The target is a MarR family transcriptional regulator from Nocardia.

Target sequence: MRPNLDHQAAATALGVNRTDLRCLEVLVRGESTPGALAAELGLTSGSVTTMLDRLAKLGHVARAPEPGDRRKVLVRVTPETMAEVWQIYGPIAQEGAAEMDAYTGDQLRTILDFLTRSRALQQRHRERISALPKTIRGANS

Starting binder, a nanobody numbered sequentially along its chain: DVQLVESGGGLVQPGGSLRLSCAASESNFYLQMMAWYRQGPGEQRELVAVILGGGATSYADSVKGRFTISRDNAKNMVYLLMSNLRPEDTAVYYCNRDKNLPWGQGTQVTVSS

Computed backbone of the complex, before any changes:
């Protein structure tokens, strides 16, 4: 419940719903097009348009034609909202960095290697399991 | 007391360029959001540009495409490259990481018409 509670508090602080917050989180990482946002968020193009209109009215996003390609519209987070997002999440990043000071660089590299290997193992077996026959139990009965 | 020092302002003609600098002395600068603000004659201070520790940026509509914020984490420096300057860009420019923290002296930018 802690991740869900954190997202709700952040959404409330910014005056948005949970889907809006997901959109802002994507855009903090970089400008995007409405089409890319629709794909990332699992929304229809009409839903993205409605969401972006709401976010623009709240002062969270801006839309402008790309200078080199007028057919593309780029969506970005406003500087005011970027500062607000950082006030919410910045203390977490600072505490996380302080916690990493407990480890040497070699220890951190070892931890990263373990996590990378663990993710690769999990992915290989998700793929293997997805390729199994759907009625494997039924086939043996 | 004040740990942020702005510099690089001056008098320029419309269409000219300036590069502002901000020296910071915090030990964990690379984690900090940094921002440039400006205050024109008789106006409220306004946020111009923001840069996160990871390098993500955002700009006010009035300066998007003309101004570039950047940082050098090794030197604890933030910069604002201002291009194609207009008379309405005339202001005192300040850097800060939080509008509730003390402001420095700022650096004056004057764009003559």
């Amino acid at each position: 419940m802690r991740p869900n509670l954190d997202h709700q508090a952040a959404a409330t602080a910014l005056g948005v719903n949970r889907t809006d917050l997901r959109c802002l989180e994507v855009l903090v990482r970089g400008e995007s097009t409405p089409g890319a946002l629709a794909a990332e968020l699992g929304l229809t193009s009409g839903s993205v348009t409605t969401m972006l209109d709401r976010l623009a009215k709240l002062g969270h996003v801006a839309r402008a034609p790309e200078p080199g390609d007028r057919r593309k519209v780029l969506v970005r987070v406003t500087p005011e909202t970027m500062a607000e997002v950082w006030q919410i999440y910045g203390p977490i990043a600072q505490e996380g960095a302080a916690e990493m000071d407990a480890y040497t660089g070699d220890q951190l590299r070892t931890i990263l290697d373990f996590l990378t290997r663990s993710r690769a193992l999990q992915q290989r077996h998700r793929e293997r399991i997805s390729a199994l026959p759907k009625t494997i139990r039924g086939a043996n009965s | 007391d004040v740990q942020l020092v702005e510099s690089g302002g001056g008098l320029v003609q419309p269409g000219g360029s300036l590069r502002l600098s901000c020296a910071a002395s915090e030990s964990n600068f690379y984690l900090q959001m940094m921002a440039w603000y400006r205050q024109g004659p008789g106006e409220q201070r306004e946020l111009v540009a923001v840069i996160l520790g990871g390098g993500a940026t955002s700009y006010a509509d009035s300066v998007k495409g003309r101004f570039t914020i950047s940082r050098d984490n090794a030197k604890n420096m933030v910069y604002l490259l201002m291009s194609n300057l207009r008379p309405e860009d005339t202001a005192v420019y300040y850097c800060n990481r939080d509008k509730n923290l003390p402001w420095g002296q700022g650096t004056q930018v004057t764009v003559s018409s």

All structures and binding effects here are model predictions, so experiments might show something different.

## Trial 1: Q32F

Problem: Binder Q32, in CDR1, only grazes target W86 and Q94. Would Q32F help or hurt the predicted interaction?

Solution: It hurts. F32 does lie against both W86 and Q94, so the contacts alone do not explain the loss. Glutamine's polar amide may suit this spot better than a ring. The starting design remains the baseline.

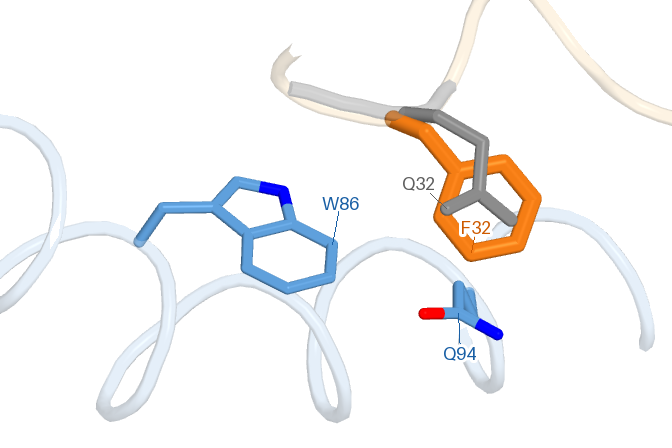
Q32F beside target W86 and Q94, with the old side chain gray, the new one orange and the target's residues blue. In every panel, a dashed line is a polar contact in that particular model; the text goes by what most predictions agree on, which may be fewer bonds.

## Trial 2: A56F

Problem: Binder A56, in CDR2, makes glancing contact with target V28 and M82. Is A56F a predicted upgrade?

Solution: No, a downgrade. The variant cannot be placed reliably on the target. A space that accepts a methyl group may be too tight for a phenyl ring.

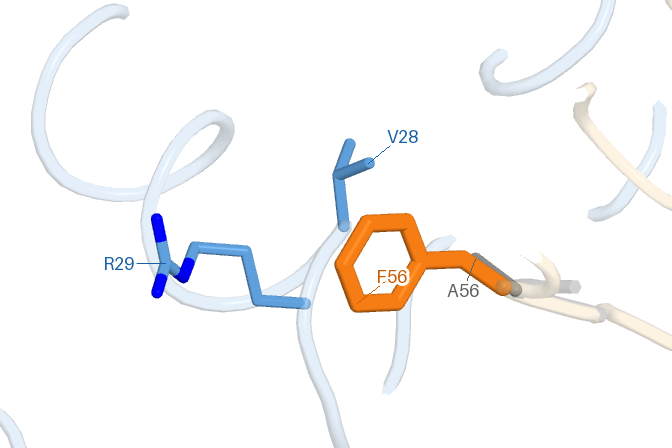
A56F with target V28 and R29.

## Trial 3: S58Y and Y59E

Problem: In CDR2, binder S58 hydrogen-bonds to the backbone of target V77 and rests on P79 and M82, while binder Y59 makes a backbone hydrogen bond to target R76. How do S58Y and Y59E together alter the modelled interaction?

Solution: It is greatly diminished, and no dependable binding arrangement emerges. Tyrosine may crowd the target strand that serine approaches so closely, but the two replacements cannot be judged separately here.

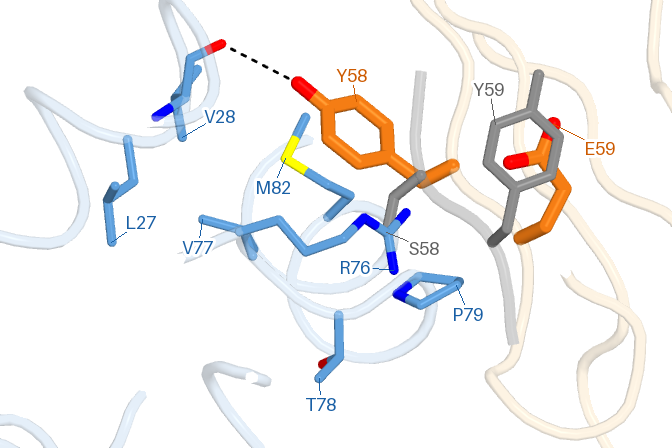
S58Y and Y59E near target R76, V77, P79 and M82.

## Trial 4: S58V

Problem: S58V alone replaces the binder serine that bonds to target V77 and sits against P79 and M82. Is this variant expected to bind better or worse than the baseline?

Solution: Much worse, again with an uncertain placement. Valine is only modestly larger, but it is branched and has no hydroxyl. The site probably needs both serine's small size and its hydrogen bonding.

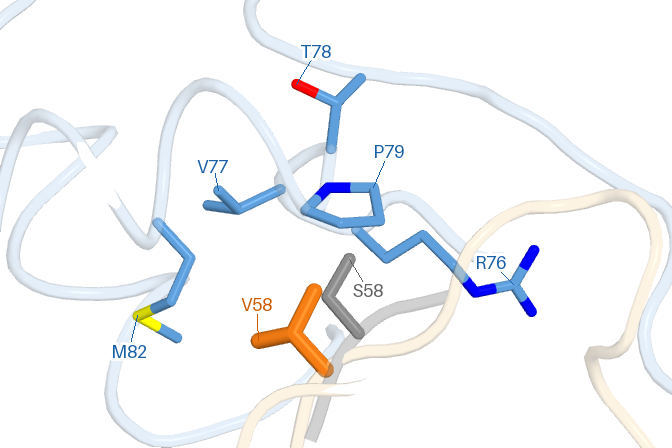
S58V near target V77, P79 and M82.

## Trial 5: Y30W and L52P

Problem: Binder Y30, in CDR1, brushes target A97, and binder L52, in CDR2, leans on target M82. What happens to predicted affinity with Y30W and L52P?

Solution: It falls sharply, and the complex has no trustworthy geometry. Proline could distort CDR2 while removing a hydrophobic partner for M82, or tryptophan could be too bulky. Either or both may be responsible.

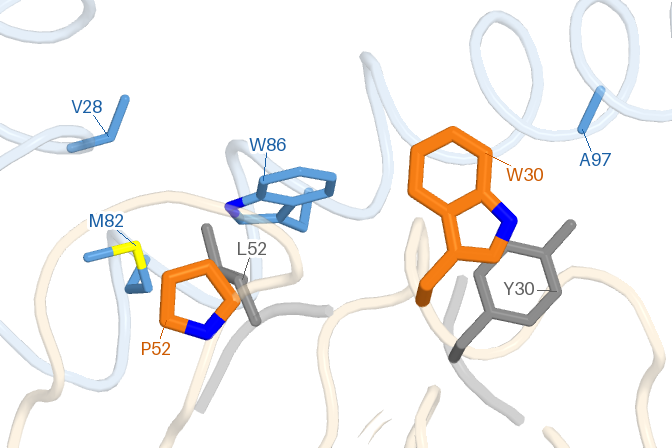
L52P and Y30W with target V28, M82, W86 and A97.

## Trial 6: L31V

Problem: Binder L31, in CDR1, lies against Q94 and A97 on a target helix. Would L31V help or hurt the modelled interaction?

Solution: It helps. V31 keeps both contacts, and neighbouring binder Q32 now settles against target Q94. The shorter side chain plausibly lets the loop fit the helix more closely. L31V joins the baseline.

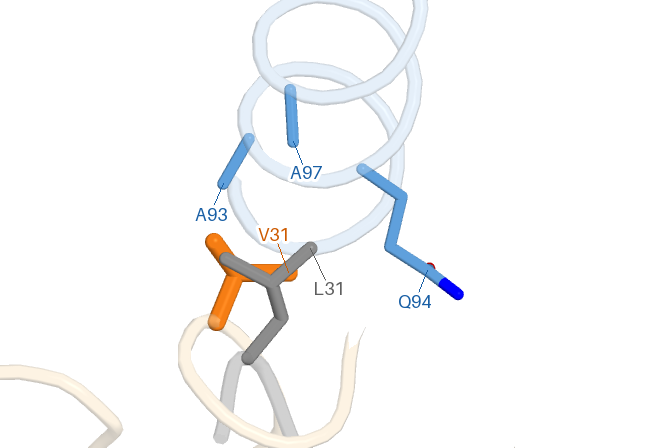
L31V beside target A93, Q94 and A97.

## Trial 7: N28R

Problem: Binder N28, also in CDR1, rests on target A97. Is N28R a predicted upgrade?

Solution: Yes, an upgrade. R28 stretches across target A97 and A98 and forms a salt bridge with target D101. Arginine suits such a surface, with a hydrocarbon stem for the alanines and a positive tip for the acid. This apparently outweighs the loss of contact between binder V31 and A97, and between binder Q32 and target Q94. The baseline now carries L31V and N28R.

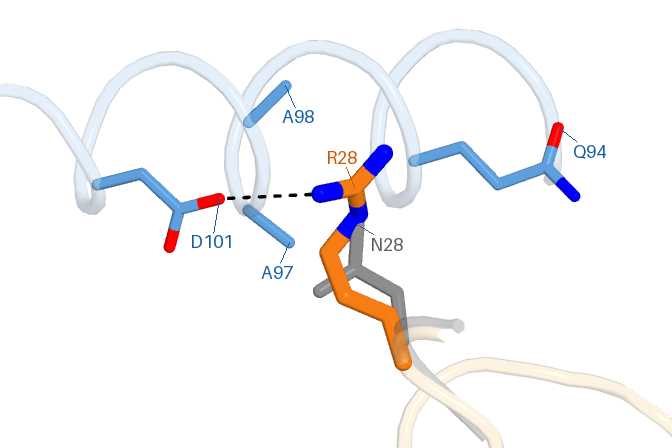
N28R with target A97, A98 and D101.

## Trial 8: M33P and A56S

Problem: Binder M33, in CDR1, nestles against target A83 and W86, while binder A56 skims target V28 and M82. How do M33P and A56S alter the predicted interaction?

Solution: It is greatly diminished. P33 keeps W86 but loses A83. S56 gains a hydrogen bond to the backbone of target V28 and contact with target R29. Proline's short reach and rigid backbone are plausible causes, although this pairing cannot clear the serine.

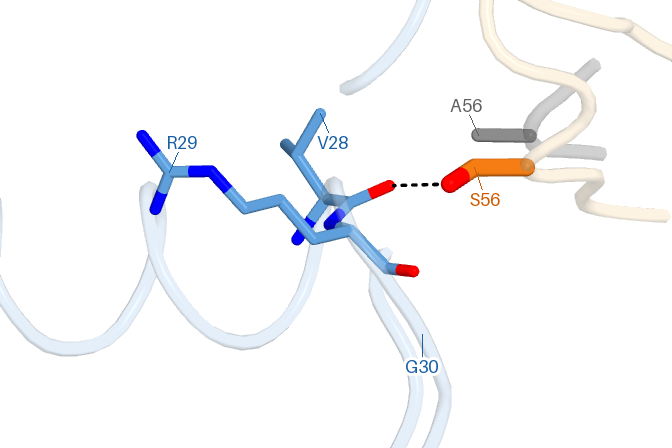
A56S near target V28, R29 and G30.

## Trial 9: R28S

Problem: Binder R28 covers target A97 and A98 and pairs with target D101. Is an R28S variant expected to bind better or worse than the baseline?

Solution: Worse; predicted binding drops. S28 makes no lasting contact with the target. Serine is short and uncharged, so it likely gives up both the packing and the salt bridge for nothing in return.

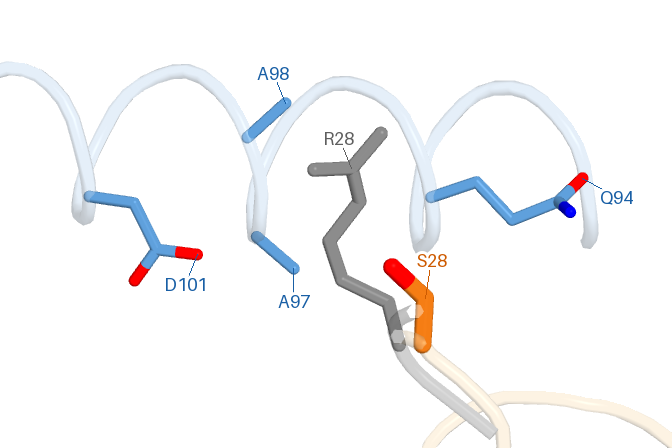
R28S with target A97, A98 and D101.

## Trial 10: N100F

Problem: Binder N100, in CDR3, has no persistent contact with the target. What happens to computed affinity when N100F is introduced?

Solution: It falls steeply. F100 just reaches target Q87, and the binder shifts on the target. The ring may disturb CDR3 or the established fit while gaining almost no contact of its own.

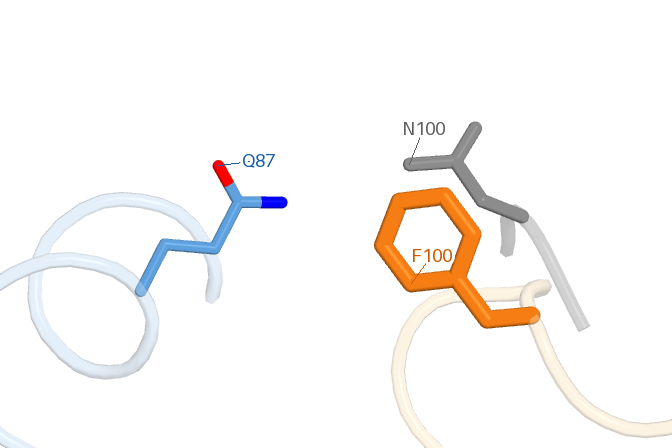
N100F near target Q87.

## Trial 11: R28K and S58P

Problem: Binder R28 spans target A97, A98 and D101, and binder S58 holds target V77, P79 and M82. Would R28K with S58P help or hurt the predicted interaction?

Solution: They hurt badly, leaving the binder's position unresolved. Lysine keeps the positive charge, whereas proline removes a hydroxyl and constrains the backbone. Given the S58V result, proline is the likelier cause, but lysine is not tested alone.

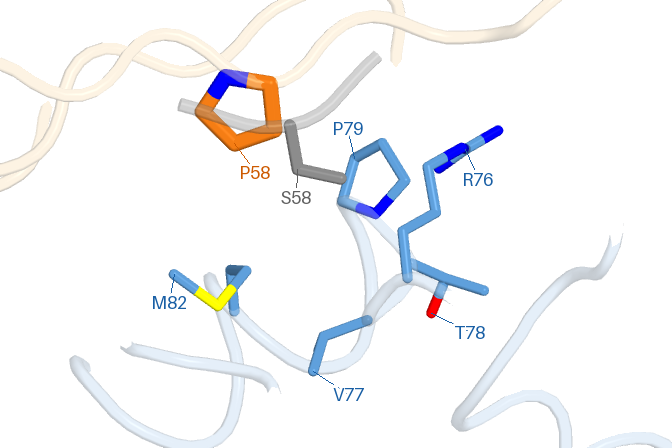
S58P near target R76, V77, P79 and M82.

## Trial 12: R28W

Problem: R28W puts a large aromatic group where the binder's arginine meets target A97 and A98 and bridges to D101. Is it a predicted upgrade?

Solution: No, a large downgrade. W28 lies against all three residues, but the salt bridge is gone. Covering a carboxylate without supplying a countercharge is probably costly, and the bulk may add strain.

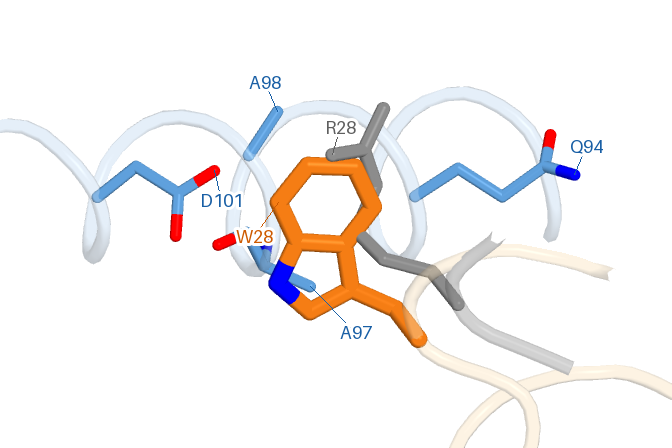
R28W against target A97, A98 and D101.

## Trial 13: T57S

Problem: Binder T57, in CDR2, has only a faint contact with target M82. How does T57S alter the modelled interaction?

Solution: It leaves the interaction essentially unaltered. S57 touches M82 just as lightly, suggesting that threonine's extra methyl group contributes little. The baseline keeps T57.

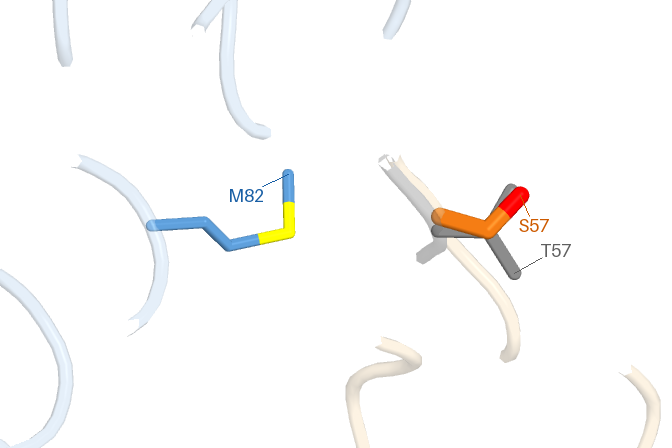
T57S beside target M82.

## Trial 14: T57H and L101A

Problem: Binder T57 grazes target M82, and binder L101, in CDR3, has no regular contact with the target. Is a variant with T57H and L101A expected to bind better or worse than the baseline?

Solution: Better; predicted binding improves. H57 still only grazes M82, and binder A101 makes no sustained contact. Elsewhere, binder V31 regains target A97, and binder S58 adds a hydrogen bond to target R76. The benefit seems indirect, perhaps through loop positioning, and cannot be assigned to either replacement. Both join the baseline.

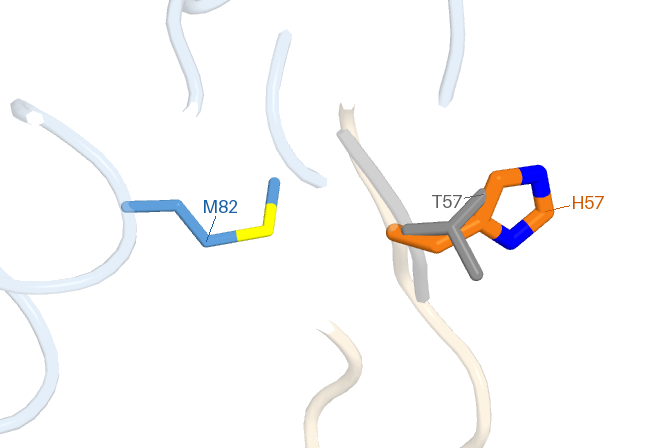
T57H beside target M82.

## Trial 15: R28F

Problem: Binder R28 still lies over target A97 and A98, paired with D101. What happens to predicted affinity with R28F?

Solution: It falls. F28 contacts all three residues, and binder V31 gains contact with target A93, but the salt bridge is lost. As with tryptophan, aromatic packing appears to be a poor substitute for a complementary charge.

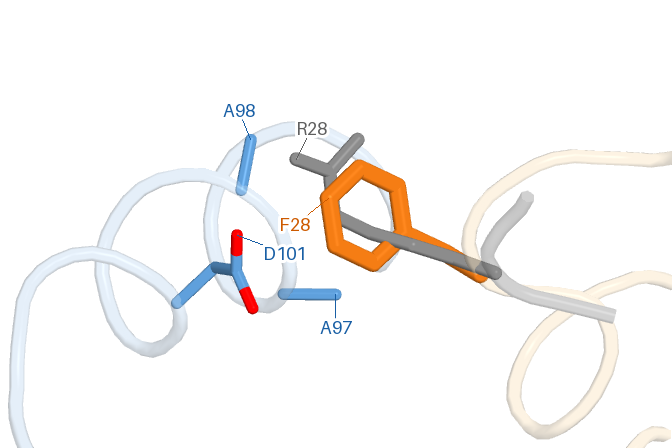
R28F against target A97, A98 and D101.

## Trial 16: V31H

Problem: Binder V31 sits against target Q94 and A97. Would V31H help or hurt the computed interaction?

Solution: It hurts. H31 keeps A97 but loses Q94, and binder R28 loses its own contact with A97. Since valine also outperforms leucine, this position seems to prefer a compact hydrophobic side chain.

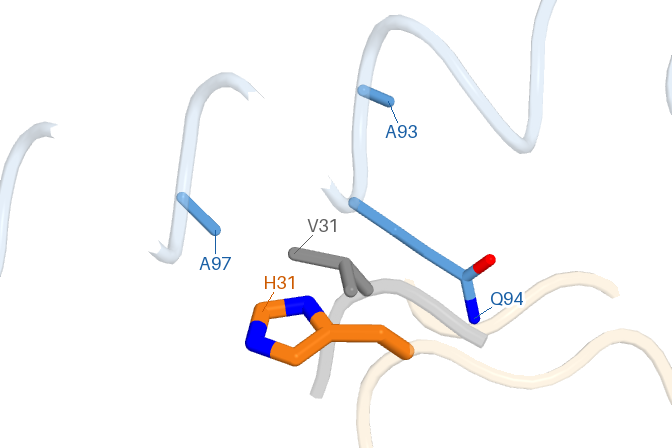
V31H beside target A93, Q94 and A97.

## Trial 17: Y30T

Problem: In the current baseline, binder Y30 rests against target A97. Is Y30T a predicted upgrade?

Solution: No, a downgrade. T30 makes no consistent contact with the target, probably because it is too short to reach the alanine that tyrosine's ring covers. The baseline keeps Y30.

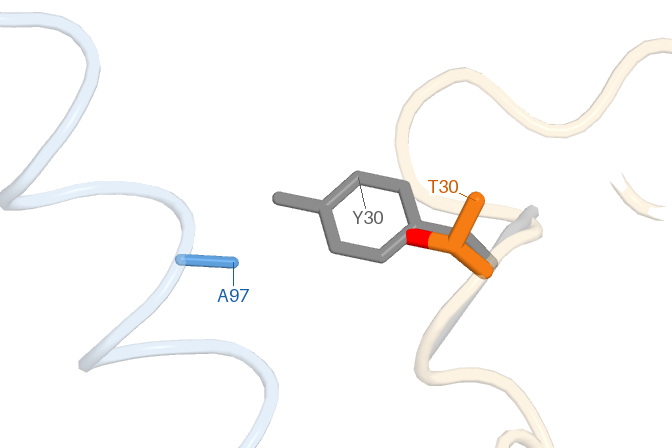
Y30T near target A97.

## What the predictions favor

The best design is the baseline from trial 14, carrying N28R, L31V, T57H and L101A. It is predicted to bind far better than the starting design, and its interface is modelled with confidence.

Final sequence: DVQLVESGGGLVQPGGSLRLSCAASESRFYVQMMAWYRQGPGEQRELVAVILGGGAHSYADSVKGRFTISRDNAKNMVYLLMSNLRPEDTAVYYCNRDKNAPWGQGTQVTVSS

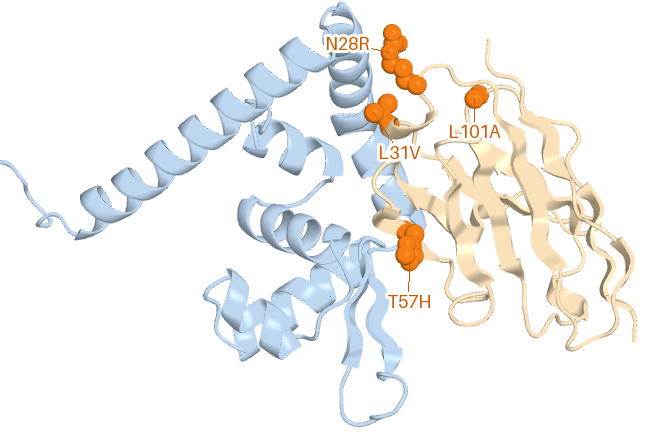
The whole final complex, with the target pale blue, the binder pale orange and the side chains that differ from the start as orange spheres.

Along the target helix from Q94 to D101, the predictions favor a long, positive side chain at binder position 28, where arginine covers A97 and A98 and pairs with D101. Beside it, the binder does best with tyrosine at 30 reaching A97, compact valine at 31, and glutamine at 32, which hydrogen-bonds to target Q94 in the final design.

Hydrophobic binder residues cover the middle of the site: M33 meets target A83 and W86, L47 meets P79 and E80, V50 meets P79 and M82, and L52 meets M82. Small binder A56 fits against target V28. At the target strand, the predictions favor serine at binder 58, bonding to R76 and the backbone of V77, with binder Y59 adding a backbone bond to R76. Framework residues D61 and K64, never varied here, form salt bridges with target R76 and E31 respectively, although K64 also lies near the like charge of R76.

The predictions argue against replacing binder S58, trading R28 for a short or aromatic residue, shortening Y30, or putting histidine at 31 or phenylalanine at 32, 56 or 100. Proline at 33, 52 or 58 is also suspect, though each appears only alongside another replacement. Overall, they favor close fit and well-placed polar partners over added bulk.